# Mutating an antibody Fv against a BON domain-containing protein

The target is a BON domain-containing protein from a Chloroflexota bacterium.

Target sequence (residues cited without a prefix): MAAEQNRNYSVIYEIKIQGHLDTRWYEWFYGMTITHEQDGSTTLFGPLPDQVVLHSVLDRIRDMNLSLISVNQIVSDGQINHDEDK

Starting Fv (heavy chain H: and light chain L:, each numbered sequentially): VH: QVQLVQSGAEVKETGESLNISCKVSGNSFTNGYVSWVRQMPGNGLEWMGRIDPRDSNANYRPSFQGHVTISADKSTSTAYLQWRSLKASDTAMYYCARQRIMRVTDTFYIRTLGIWGQGTMVTVSS VL: EIVMTQSPLTLPVTPGAPASISCRSSQSLLLYDGYNRLDWYLQKPGQSPQLLIYLASYRASGVPDRFSGSGSGTDFTLKISRVEAEDVGVYYCMQSLYGHDFGQGTRLEIK

The predicted pose of the binder on its target:
């Protein structure tokens, strides 16, 4: 639909969990970028289209018995889309 | 426009303390990590560690763990690199660097060290 | 810690000629999402480093298309199709899979 193409930005989230996320579950996180941090935590980063999808991600974290550290919305500055592939 | 402005050059003696700063302007201070990078005279770049300004969680390269402290002050949008006791080997240029968000696809975004401060020269004499 | 090894360490180039810089990592930088966590930086004389390439092959904003990155896993290459005087400086590869580690740098010189 045009809505996902017409947003200036999708809302960007950063979600931190304790421990490593098993690779079997990566596809369950809507294409979010997954980073395993040096302190043993995992960061999920990326746009989510709406609150329903956000809560689905959080529900999956809970259902996998993973310890949630934080959920933060990243305020986009509008210039991010202009830096891709030039 | 996001900018990182670092504190001025320092001339110190071994054993002295030092705190250098990196002020972030142009976007929300909590939107990404701030890293510190060392460049010793005539040498390459060396990542020292980073801080998440949201929760003040710092991660360090093991060789710097315990030798420096990385901190952040949300009220001033400033990150810091601190030494309690300088060594002559701490003589170097120090850069702060900030994550820039890059859109790869509609659903895949990555954060890179894309925004750099001007550097702070630190000279430590024995 | 991931060891990043660049070659050559010094690269004299005639203006207009191509240049190629190799970077090798001690372990694979390819993650499950299919992207290599390898970035390239240029530090021009007297300046801060600047990002050139991210995810092995994506050019950062404002970087001329004469710069290209390629490779996967442990072996990566930065190419400059026609070197210009403004390209002088030190080129670094950097892994971003676990913290960051830079290569030792390749100093590009005009001869």
């Amino acid at each position: 639909m045009a809505a996902e193409q017409n947003r200036n930005y999708s809302v960007i989230y950063e979600i931190k969990i304790q421990g490593h996320l098993d690779t079997r579950w990566y596809e369950w996180f809507y294409g979010m970028t997954i980073t395993h941090e040096q302190d043993g935590s995992t960061t999920l980063f990326g746009p989510l289209p709406d609150q329903v999808v956000l809560h689905s991600v959080l529900d999956r974290i809970r259902d996998m018995n993973l310890s949630l550290i934080s959920v933060n919305q990243i305020v986009s500055d509008g210039q991010i889309n202009h830096d891709e592939d030039k | 426009q996001v900018q990182l402005v670092q504190s001025g050059a320092e001339v110190k003696e071994t054993g002295e303390s030092l705190n250098i700063s990196c002020k972030v302007s142009g976007n929300s201070f909590t939107n990404g990590y701030v890293s510190w990078v060392r460049q010793m005279p005539g040498n390459g770049l060396e990542w020292m560690g980073r801080i998440d300004p949201r929760d003040s969680n710092a991660n360090y390269r093991p060789s710097f763990q315990g030798h420096v402290t990385i901190s952040a002050d949300k009220s001033t949008s400033t990150a810091y690199l601190q030494w309690r006791s300088l060594k002559a080997s701490d003589t170097a240029m120090y850069y702060c660097a900030r994550q820039r968000i890059m859109r790869v696809t509609d659903t895949f975004y990555i954060r890179t060290l894309g925004i750099w401060g001007q550097g702070t020269m630190v000279t430590v004499s024995s | 810690e991931i060891v990043m090894t660049q070659s050559p360490l010094t690269l004299p180039v005639t203006p207009g000629a191509p240049a190629s810089i190799s970077c090798r990592s001690s372990q694979s930088l390819l993650l499950y999402d299919g992207y290599n966590r390898l970035d390239w930086y240029l530090q021009k004389p007297g300046q801060s480093p600047q990002l050139l390439i991210y995810l092995a092959s994506y050019r950062a904003s404002g970087v001329p298309d004469r710069f290209s990155g390629s490779g996967s896993g442990t072996d990566f290459t930065l190419k400059i199709s026609r070197v210009e005087a403004e390209d002088v400086g030190v080129y670094y590869c950097m892994q971003s899979l676990y913290g960051h580690d830079f290569g030792q740098g390749t100093r590009l010189e005009i001869k």

All structures and binding changes here come from computer predictions, and none was measured in the lab.

## H:R111W

H:R111, in CDR-H3, forms a salt bridge with target E14 and lies against F45. With tryptophan in its place, predicted binding drops.

The indole hydrogen-bonds to E14 and contacts F45 and I74, while H:Y33 loses its hydrogen bond to E37. A neutral donor and extra hydrophobic surface probably cannot replace the charge pair. The starting design remains the current lead.

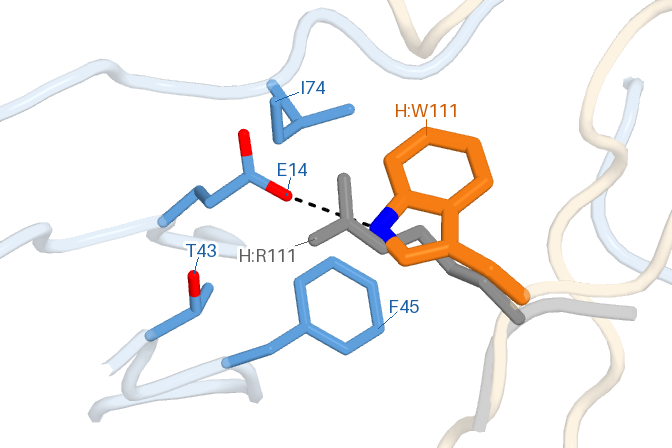
H:R111W beside target E14, T43, F45 and I74, with the old side chain gray, the new one orange and target residues blue. The close-ups each come from a single predicted structure, whose polar contacts are dashed; the text counts only contacts that most of the models share.

## H:S28N

H:S28, in CDR-H1, has no consistent contact with the target. After mutation to asparagine, the predicted affinity is higher.

H:N28 hydrogen-bonds to target D77 through its own backbone, so the side chain may help indirectly, by favoring a suitable loop shape. This mutant becomes the current lead.

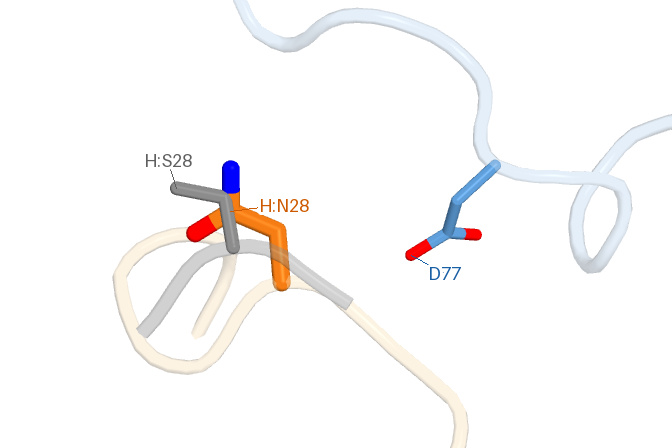
H:S28N with target D77.

## H:R100Y

H:R100, in CDR-H3, only grazes target Q79. In the predictions, tyrosine here appears to compromise binding.

The tyrosine rests against Q79 and N81 and hydrogen-bonds to the Q79 backbone, while H:R103 gains a main-chain bond to N81. These gains do not explain the decline, though losing a positive charge near an acidic target may contribute. The arginine stays.

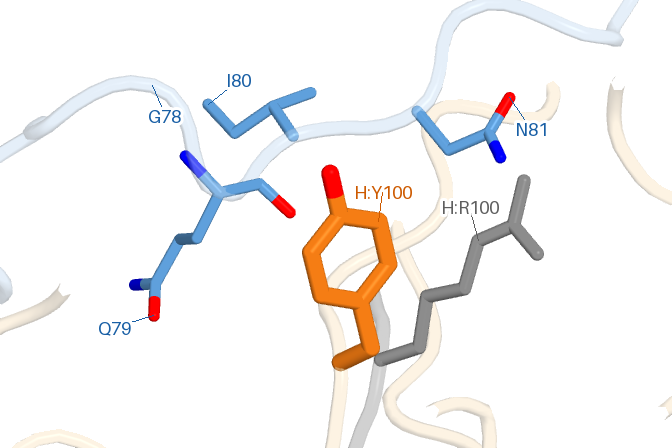
H:R100Y with target G78, Q79, I80 and N81.

## H:Y33W

H:Y33, in CDR-H1, lies against target E37 and hydrogen-bonds to it. Modelled engagement of the target by the tryptophan mutant wanes.

The indole still touches E37, but the hydrogen bond disappears, as does the salt bridge from H:R50 to E37. The larger ring likely disturbs the polar network around this glutamate, and the mutation is dropped.

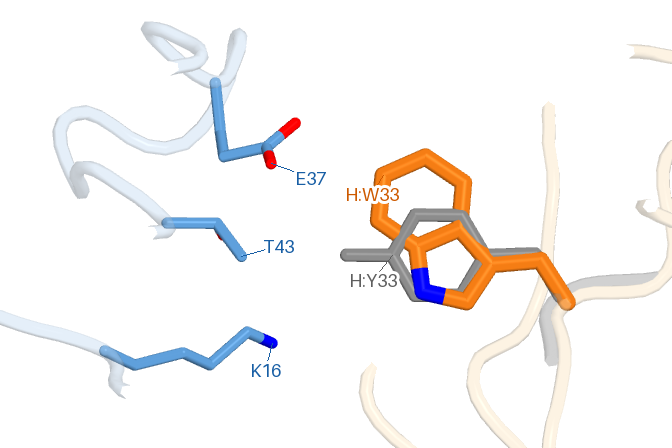
H:Y33W with target K16, E37 and T43.

## H:N28Y

H:N28 holds target D77 by a backbone hydrogen bond. Given tyrosine at this position, computed binding falls.

The ring settles against S76 and D77, and H:R98 gains a salt bridge to D77, but the backbone bond is gone. Neither serine nor tyrosine supports that bond, which may be why asparagine fares best. It stays in the current lead.

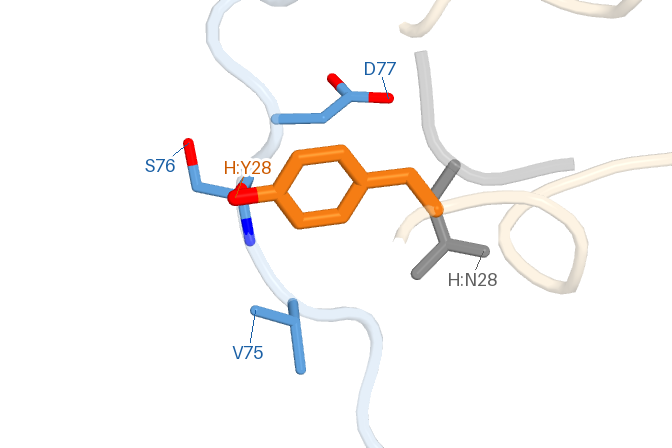
H:N28Y with target V75, S76 and D77.

## H:Y109S

H:Y109, in CDR-H3, covers target I12, F45, P47 and I80, and its backbone hydrogen-bonds to T33. After mutation to serine, the expected affinity is far lower.

Serine makes no lasting contact, the Fv shifts, and the salt bridge from H:R111 to E14 breaks. New hydrogen bonds elsewhere do not compensate. A small polar side chain probably leaves this hydrophobic patch poorly covered, and the mutant is discarded.

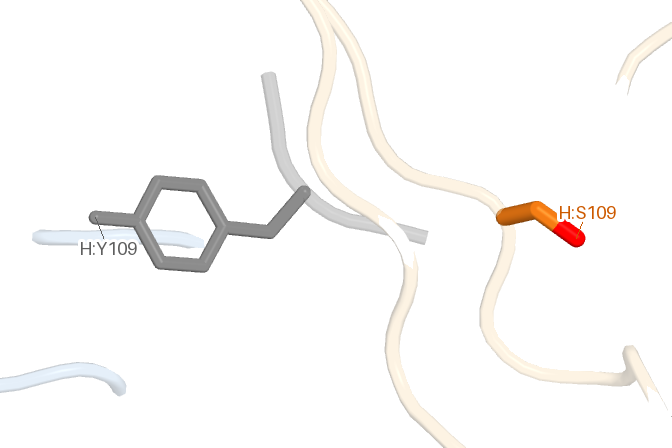
H:Y109S, with the old binder overlaid on the new pose and no target residue near enough to draw.

## L:Y98P

L:Y98, in CDR-L3, rests against target H36 and Q38. Proline here appears to boost binding in the model.

It contacts T35 and Q38, while L:Y32 loses touch with T23. The contacts alone offer little explanation, but proline restricts the backbone and may hold the loop in a suitable shape. The current lead is now H:S28N/L:Y98P.

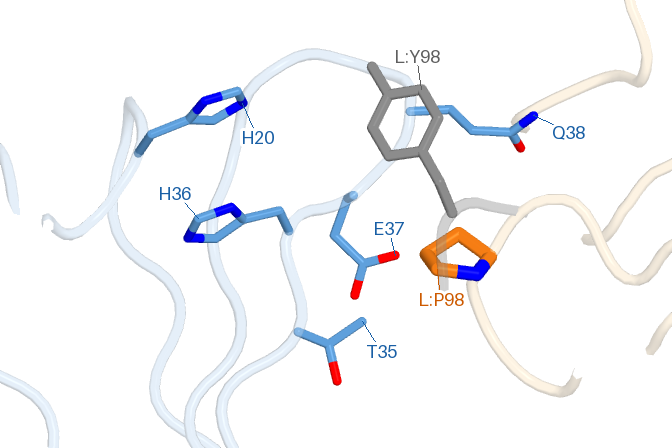
L:Y98P with target H20, T35, H36, E37 and Q38.

## H:R111W on H:S28N/L:Y98P

In this background H:R111 still pairs with target E14 and touches F45. Predicted engagement by the tryptophan mutant wanes sharply.

The indole again hydrogen-bonds to E14 and contacts F45 and I74. H:R54 picks up a salt bridge to E14, but H:D55 loses its own to K16, and H:Y33 trades E37 for K16. A charge supplied from elsewhere seems unable to stand in for H:R111, which is kept.

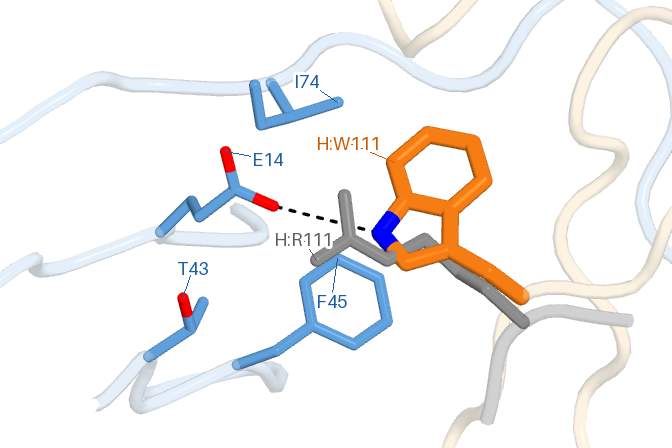
H:R111W in the new background, with target E14, T43, F45 and I74.

## H:R103T

H:R103, in CDR-H3, only brushes target I80, N81 and H82. With threonine here, modelled binding drops steeply.

Threonine hydrogen-bonds to H82 and pairs its backbone with that of N81. Across the interface, however, H:Y33 loses its bond to E37, and both H:W47 and L:P98 leave Q38. The local gains may pull the Fv out of register, and the lost positive charge could also matter. The current lead is unchanged.

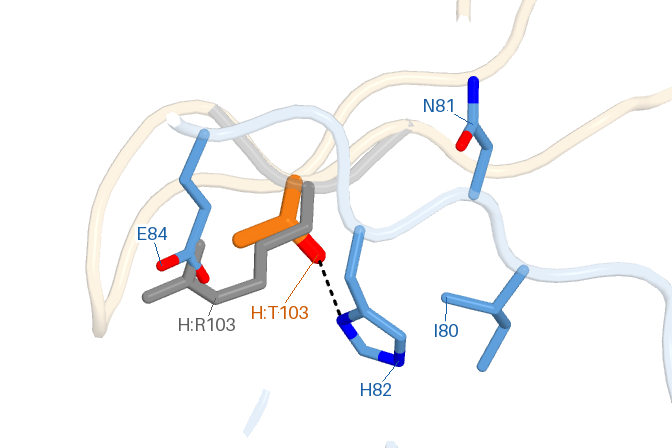
H:R103T with target I80, N81, H82 and E84.

## L:R59T

L:R59, in CDR-L2, has no persistent target contact. After mutation to threonine, the computed affinity is about the same.

Threonine makes no stable contact either, so the position likely contributes little to the interface. The mutation is not carried forward.

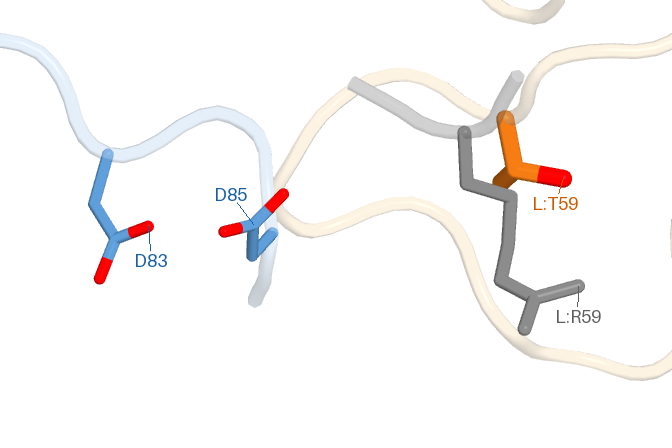
L:R59T with target D83 and D85.

## H:Q99R

H:Q99, near the base of CDR-H3, does not reliably touch the target. In the predictions, arginine here appears to compromise binding severely.

The new arginine forms a salt bridge with target E14, as does H:R54. Yet H:R50 ends up near the like charge of K16, H:Y109 leaves F45, and H:Y33 loses its bond to E37. Another long cation probably crowds a site already served by H:R111. Glutamine stays.

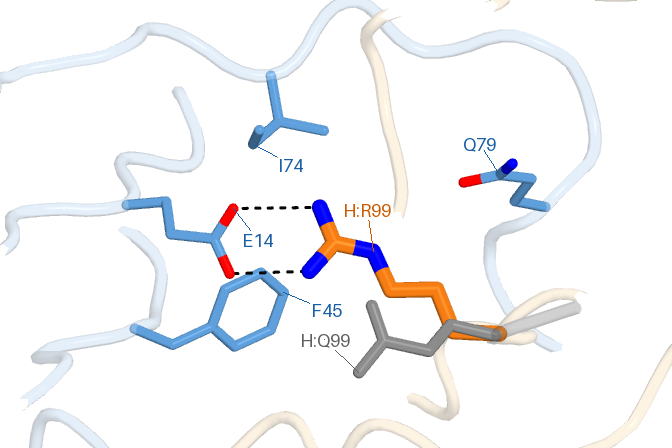
H:Q99R with target E14, F45, I74 and Q79.

## H:I101V

H:I101, in CDR-H3, sits against target F45 and I80. Predicted engagement by the valine mutant persists essentially unchanged.

Valine keeps F45 and exchanges I80 for S76, while the salt bridge from H:D55 to K16 lapses. Either branched hydrophobic residue seems adequate here, and the current lead retains isoleucine.

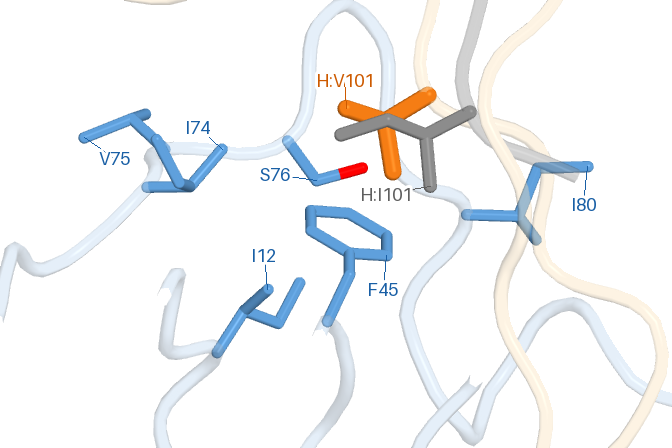
H:I101V with target I12, F45, I74, V75, S76 and I80.

## L:Y58L

L:Y58, in CDR-L2, makes no regular contact with the target in this pose. Given leucine, expected binding stays about level.

Leucine also stays clear of the target, which probably explains the indifference. Tyrosine is retained.

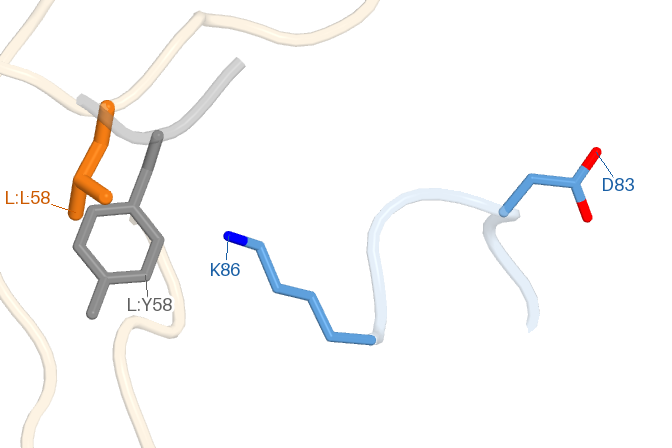
L:Y58L with target D83 and K86.

## H:N27Q

H:N27, in CDR-H1, lightly touches target D77. After mutation to glutamine, the modelled affinity is much the same.

The longer amide skims D77 and Q79, apparently too loosely to matter. The current lead remains H:S28N/L:Y98P.

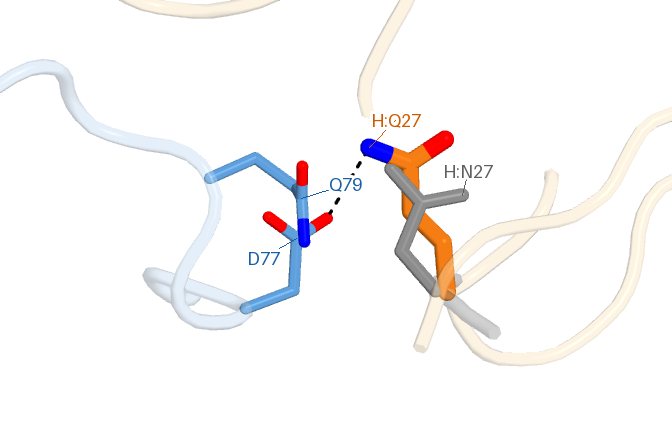
H:N27Q with target D77 and Q79.

## H:Y109V

H:Y109 still covers target I12, F45, P47 and I80, with a backbone hydrogen bond to T33. Valine here appears to boost predicted binding.

It keeps I12, F45 and P47 but gives up I80 and T33, and the pose shifts. H:Y33 switches its hydrogen bond from E37 to E14, H:I101 leaves F45, H:N31 settles against V75, and H:R100 meets D77. Unlike serine, valine preserves hydrophobic cover, and its compact shape may let CDR-H3 seat better than tyrosine does. The mutation joins the current lead.

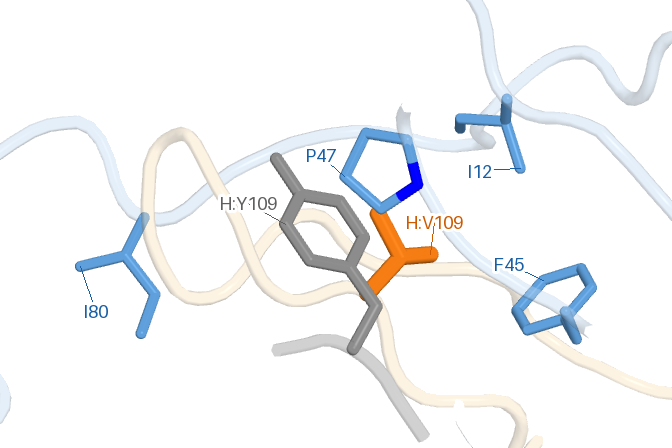
H:Y109V with target I12, F45, P47 and I80.

## H:R111M

In the shifted pose, H:R111 keeps its salt bridge to target E14 and its contact with F45. Computed engagement by the methionine mutant falls off sharply.

The prediction yields no reliable binding arrangement, so new contacts cannot be assigned. Methionine is long and flexible but uncharged. Together with the tryptophan results, this suggests that the position needs its charge, and arginine stays.

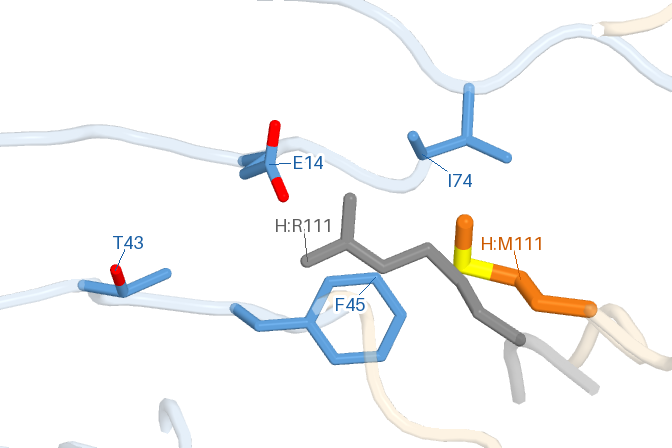
H:R111M with target E14, T43, F45 and I74.

## The final design

The best design overall is H:S28N/H:Y109V/L:Y98P. It is predicted to bind far better than the starting Fv, with a confidently modelled interface.

Final sequence: VH: QVQLVQSGAEVKETGESLNISCKVSGNNFTNGYVSWVRQMPGNGLEWMGRIDPRDSNANYRPSFQGHVTISADKSTSTAYLQWRSLKASDTAMYYCARQRIMRVTDTFVIRTLGIWGQGTMVTVSS VL: EIVMTQSPLTLPVTPGAPASISCRSSQSLLLYDGYNRLDWYLQKPGQSPQLLIYLASYRASGVPDRFSGSGSGTDFTLKISRVEAEDVGVYYCMQSLPGHDFGQGTRLEIK

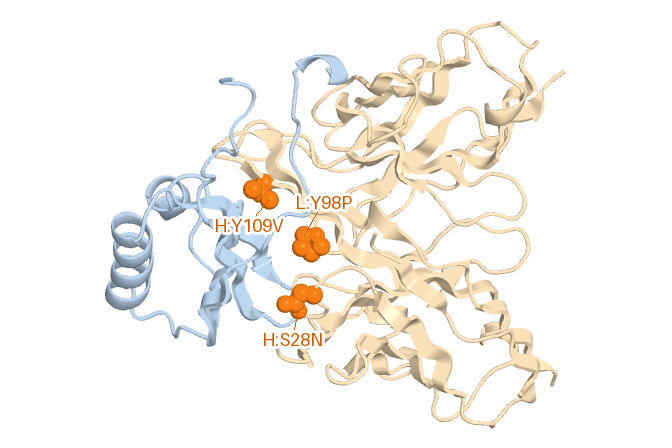
The whole final complex, with the target pale blue, the binder pale orange and side chains that differ from the start as orange spheres.

## What this target wants from a binder

The predictions favor a hydrophobic contact with a charge pair beside it. H:V109 covers target I12, F45 and P47, where a compact nonpolar side chain does best. H:R111 lies against F45 and pairs with E14, and both neutral replacements fare poorly.

Polar contacts surround this core in the final model. H:R50 pairs with E37, H:D52 and H:D55 pair with K16, H:N57 and H:N59 hydrogen-bond to D39, and H:Y33 bonds to E14. CDR-H3, from H:R100 to H:V104, runs along target D77 to I80, with backbone hydrogen bonds from H:I101 and H:R103. The latter also reaches Y9, S10 and I12. On the light chain, L:Y32 contacts Y26 and the backbone of M32 and I34, while L:P98 rests on T35.

The predictions prefer asparagine at H:28 and proline at L:98, perhaps for loop shape, and arginine at H:100 and H:103. They disfavor serine at H:109, an extra arginine at H:99, and bulkier rings at H:28 and H:33. Several mutants gain hydrogen bonds or salt bridges yet are predicted to bind worse, so each new contact must be weighed against what it displaces.